# Designing a minibinder for a TetR family regulator

The target was a bacterial regulatory protein of the TetR family from Vibrionaceae.

Target sequence: MAKITVEQREKNKKEFDLVVEEIFWERGWDAVTLNEVSKRSGKPKPTVQNYYPDRTHFGEALRGKIFPVVMSCLDLSSPSEFKISWETQLSTNRKFRMVVNLLVSNATSEQTNDMTVNGIIRLRHLLSEKWDSEKEAFDSLMWVLGLSVLRLAENRIK

Starting binder: MDIIEVLEELLEELREARENPDSDFEEVAESILDKYAEQVPIEENPDAEGAEKRMYYVYHMHKKGLLSREEGFAILENILENLLEKIEEEEEQ

Every structure and binding effect described here was predicted by computation, not measured.

## The faces of helices 3 and 4

The first mutant changed the binder's Tyr57 to Asp and Ile79 to Val, and it ranked better, becoming the template for further mutations. In helix 3, Tyr57 had rested against target Leu76 and Lys130 and hydrogen-bonded to target Ser77. Asp57 instead formed a salt bridge with Lys130, despite lying near the target's like-charged Asp75. In helix 4, Val79 kept the contact with target Ser72. The salt bridge may have helped, but neither mutation was tested alone.

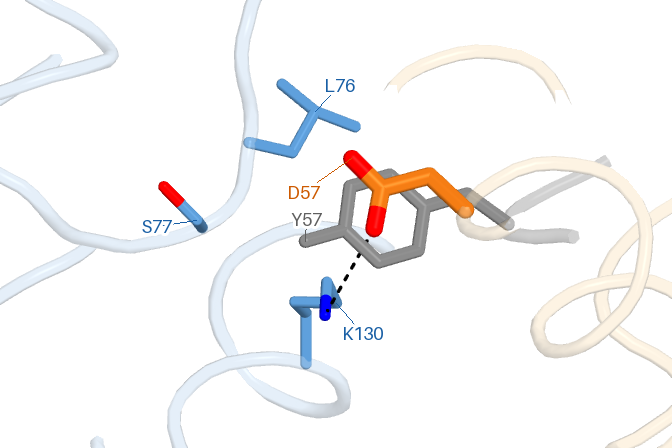
Tyr57 to Asp beside target Leu76, Ser77 and Lys130, with the old side chain gray, the new one orange and target residues blue. Here and below, any dashes link polar atoms that lie close in one sampled model; only those that persist from model to model count as bonds in the text.

Changing Arg54 to Trp, in helix 3, made the design rank far worse. The arginine had hydrogen-bonded to the backbone of target Ser72 and Cys73, whereas the mutant could not be placed reliably on the target. A rigid indole probably could not replace a flexible, positive donor reaching toward backbone carbonyls.

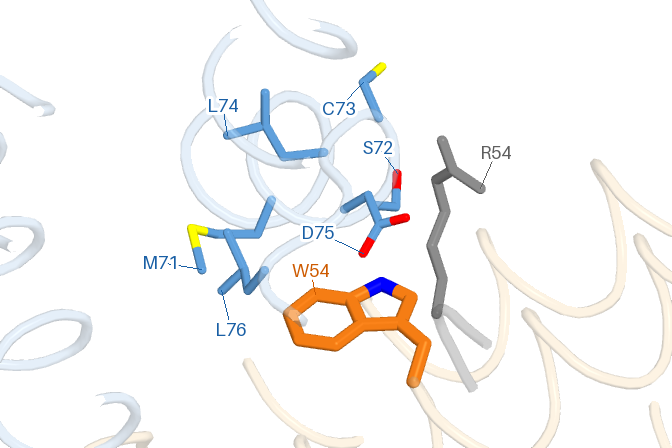
Arg54 to Trp beside the target stretch from Met71 to Leu76.

With Lys64 to Asn and Val79 to Thr, the next mutant ranked worse. Asn64, in helix 3, lost the lysine's faint contact with target Glu129, and the more polar Thr79 only grazed target Ser72. Binder Lys53 also lost its salt bridge to target Asp75. Either mutation could have been responsible.

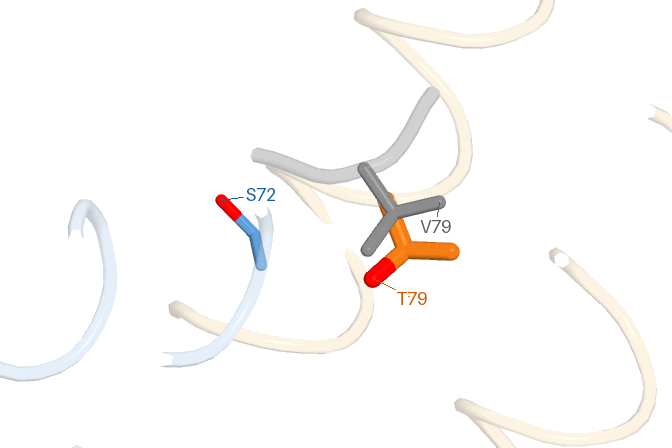
Val79 to Thr beside target Ser72.

Ala74 to His, in helix 4, ranked worse. Like alanine, histidine touched target Pro68, and it also reached target Lys65 and hydrogen-bonded to the backbone of target Gly64. However, binder Asn82 lost its hydrogen bond to target Ser72, suggesting that the larger side chain disturbed the seating of the helix.

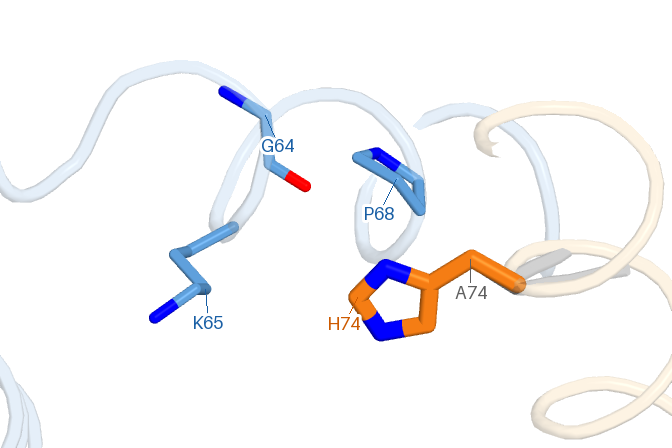
Ala74 to His beside target Gly64, Lys65 and Pro68.

Asp57 to Glu left the ranking about level, so the template kept Asp. The longer acid gave up the salt bridge to target Lys130 but hydrogen-bonded to the backbone of target Leu76 and Ser77. These arrangements appeared to be of similar value.

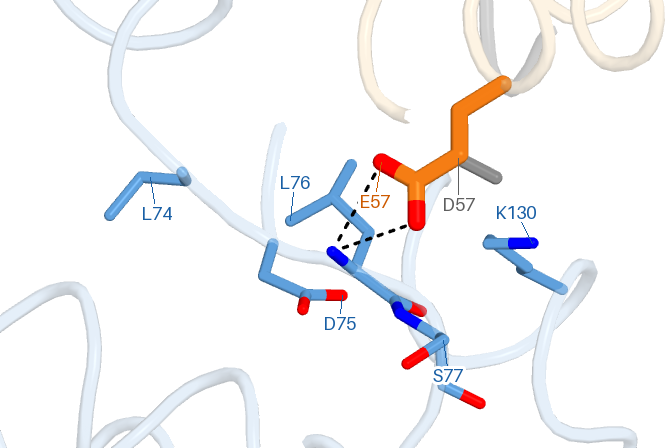
Asp57 to Glu beside target Leu74 to Ser77 and Lys130.

## The connecting loop and its flanking helices

A mutant combining Lys53 to Arg with Leu66 to Val ranked worse. In helix 3, arginine preserved the salt bridge to target Asp75. In the loop, Leu66 had touched target Leu126 and Glu129 while its backbone hydrogen-bonded to target Arg122, and the shorter, branched valine retained only Leu126. This pointed to the loop mutation, without isolating it.

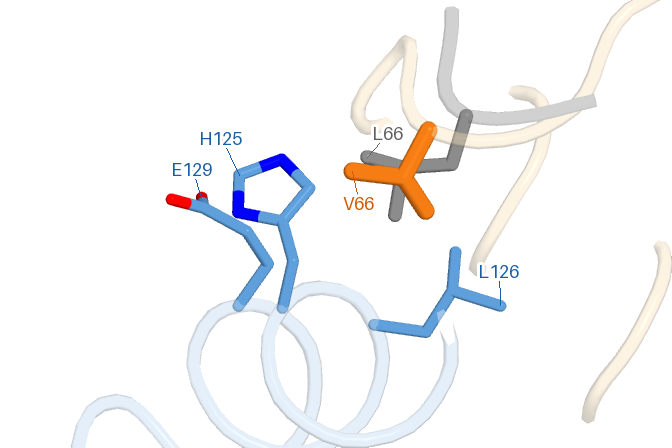
Leu66 to Val beside target His125, Leu126 and Glu129.

Leu67 to Ile together with Glu71 to Pro also ranked worse. The loop residue merely exchanged light contacts with target Phe67 and Arg122 for one with target Leu126. Proline, in helix 4, removed Glu71's salt bridge to Arg122, and the backbone bond from binder Leu66 disappeared too. Releasing this arginine was a plausible cause.

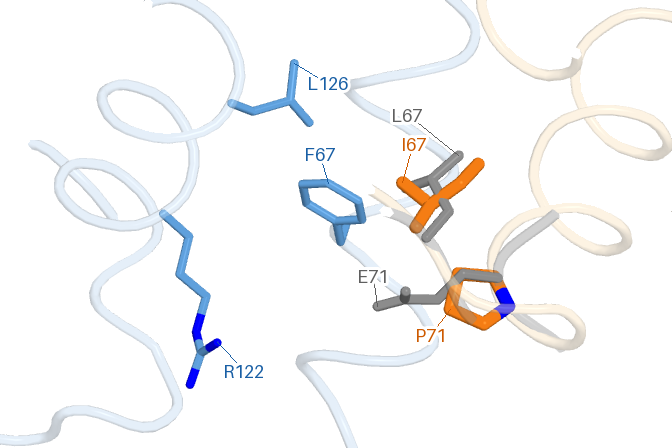
Leu67 to Ile and Glu71 to Pro beside target Phe67, Arg122 and Leu126.

Ile75 to Val, in helix 4, made little difference to the ranking and was not retained. Both side chains lay against target Pro68, Met71 and Ser72, so this largely nonpolar patch seemed to tolerate one carbon fewer.

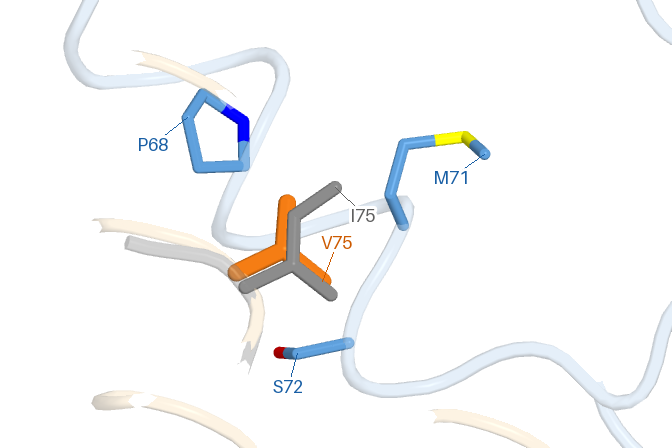
Ile75 to Val beside target Pro68, Met71 and Ser72.

When Arg54 to Ala was paired with Glu71 to Gln, the design ranked far worse. No dependable binding arrangement emerged. Alanine could not supply the arginine's hydrogen bonds to the target backbone, and neutral glutamine could not form a salt bridge with target Arg122, but their separate costs remained unknown.

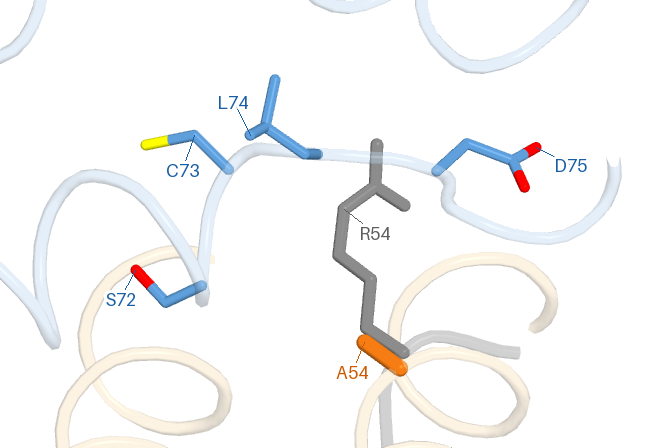
Arg54 to Ala beside target Ser72, Cys73, Leu74 and Asp75.

Ile75 to Arg with Asn78 to Ser likewise ranked far worse. The complex again became uncertain. Asn78, also in helix 4, had only brushed target Pro68, Val69 and Ser72, so the likelier culprit was the long, charged arginine on the nonpolar patch that Ile75 had covered.

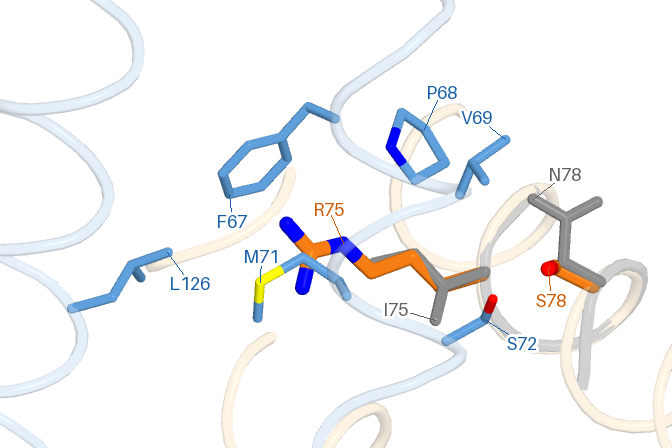
Ile75 to Arg and Asn78 to Ser, laid onto the template's pose, near target Pro68, Val69, Met71 and Ser72.

Asn78 to Ala, made alone, ranked better and became the template. Alanine touched target Pro68 and Ser72 only lightly, so new contacts did not explain the gain. It may have favored the helix, or spared a polar amide from sitting beside nonpolar groups.

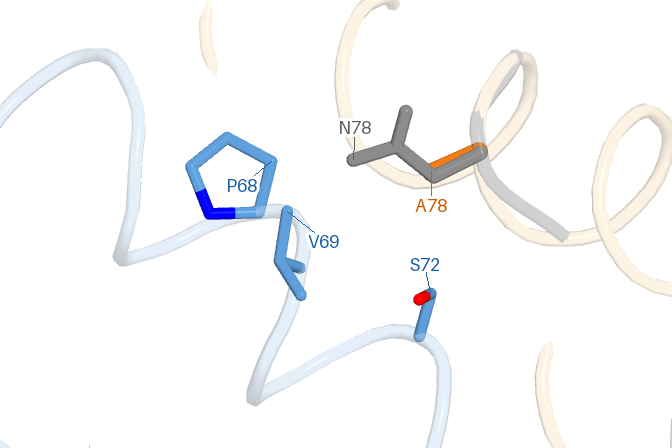
Asn78 to Ala beside target Pro68, Val69 and Ser72.

## Outlying positions and the central contacts

Pro21 to Arg ranked about the same and was set aside. Neither residue made lasting contact with the target from this binder loop.

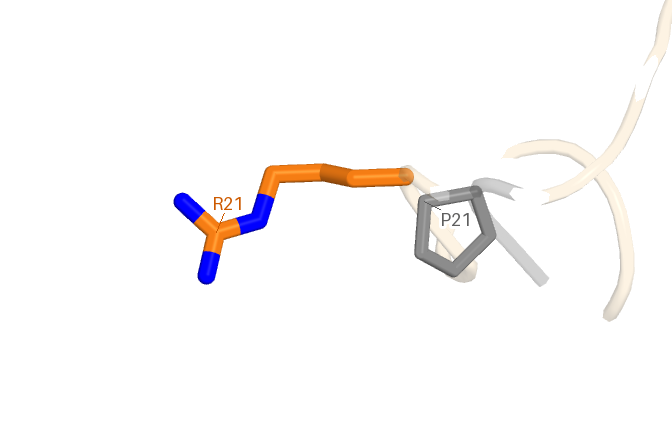
Pro21 to Arg, with no target residue close enough to draw.

Met61 to Phe, in helix 3, ranked better and was carried into the template. Methionine had touched target Met71, Leu76 and Lys130, and phenylalanine kept these while adding target Leu126. The broad ring probably filled this hydrophobic surface more fully. Binder Arg54 also gained a hydrogen bond to the backbone of target Leu74, and binder Asp57 no longer sat close to target Asp75.

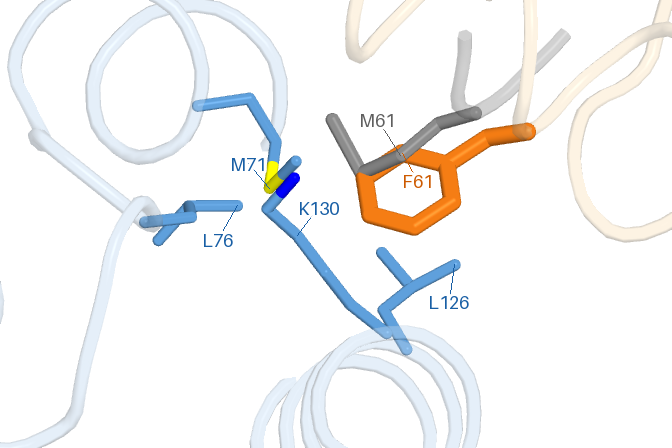
Met61 to Phe beside target Met71, Leu76, Leu126 and Lys130.

The loop mutation Leu67 to Lys ranked worse. Leucine had made only glancing contacts, whereas lysine lay against target Leu126 and brought a positive charge near target Arg122. Repulsion may explain why binder Leu66 lost its backbone bond to that arginine. Binder Phe61 also lost contact with target Met71.

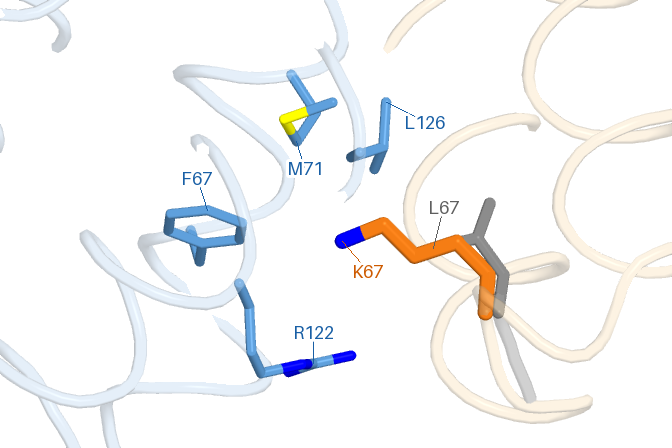
Leu67 to Lys beside target Phe67, Met71, Arg122 and Leu126.

Glu8 to Lys with Arg54 to Lys left the ranking essentially unchanged, and the template stood. Position 8, in helix 1, made no stable target contact. Lys54 kept the hydrogen bond to the backbone of target Ser72, though not those to target Cys73 and Leu74. Set against the tryptophan and alanine mutants, this suggested that a long, positive donor mattered more than the full network.

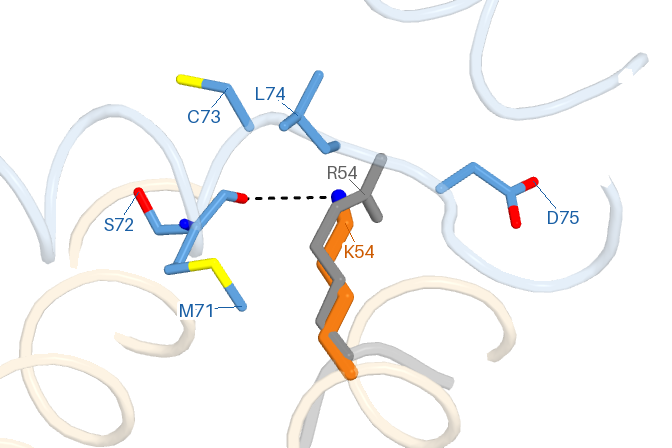
Arg54 to Lys beside the target stretch from Met71 to Asp75.

Ala78 to Leu ranked on a par with the template and was not adopted. Leucine sat more firmly against target Pro68 and reached target Val69, without evident benefit. Both nonpolar residues thus suited the position, consistent with the earlier gain coming from removal of asparagine.

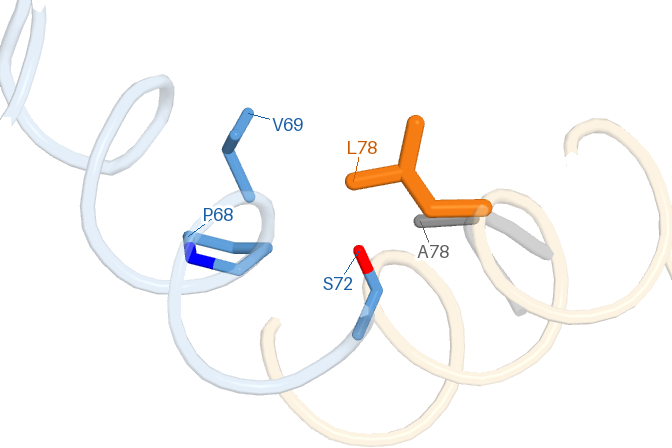
Ala78 to Leu beside target Pro68, Val69 and Ser72.

Arg18 to Leu with Gly72 to Ala produced no clear change in rank, and neither was kept. These binder positions, in helices 1 and 4, had no persistent target contact before or after.

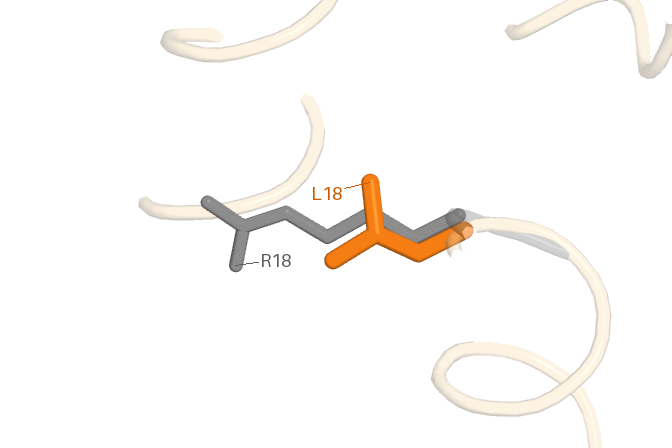
Arg18 to Leu, with no target residue close enough to draw.

## The interface as a whole

The best design carried Tyr57 to Asp, Met61 to Phe, Asn78 to Ala and Ile79 to Val. It ranked far better than the starting binder, and its interface was predicted with confidence.

Final binder: MDIIEVLEELLEELREARENPDSDFEEVAESILDKYAEQVPIEENPDAEGAEKRMYDVYHFHKKGLLSREEGFAILEAVLENLLEKIEEEEEQ

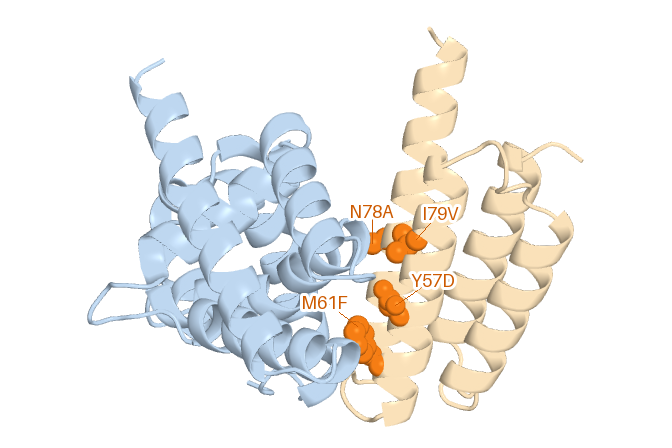
The final complex, with the target pale blue, the binder pale orange and side chains that differ from the start as orange spheres.

The predictions favored a hydrophobic center: binder Phe61 against target Met71, Leu76, Leu126 and Lys130, with binder Leu66 beside it and Ile or Val at position 75 over target Pro68 and Met71. Along helix 4, they favored a small residue at 74, Ala or Leu at 78, and Val79 and Asn82 meeting target Ser72.

Around this center, the preferred binders offered Arg or Lys at 54 to the target backbone near Ser72, and Asp or Glu at 57 near target Lys130 and Ser77. They also held target Arg122 with Glu71 and the backbone of Leu66. The predictions argued against Trp at 54, His at 74 and a positive charge at 67. Less certainly, because the evidence came from paired mutations, they disfavored Ala at 54, shortening Leu66, removing the acid at 71 and placing a charge at 75.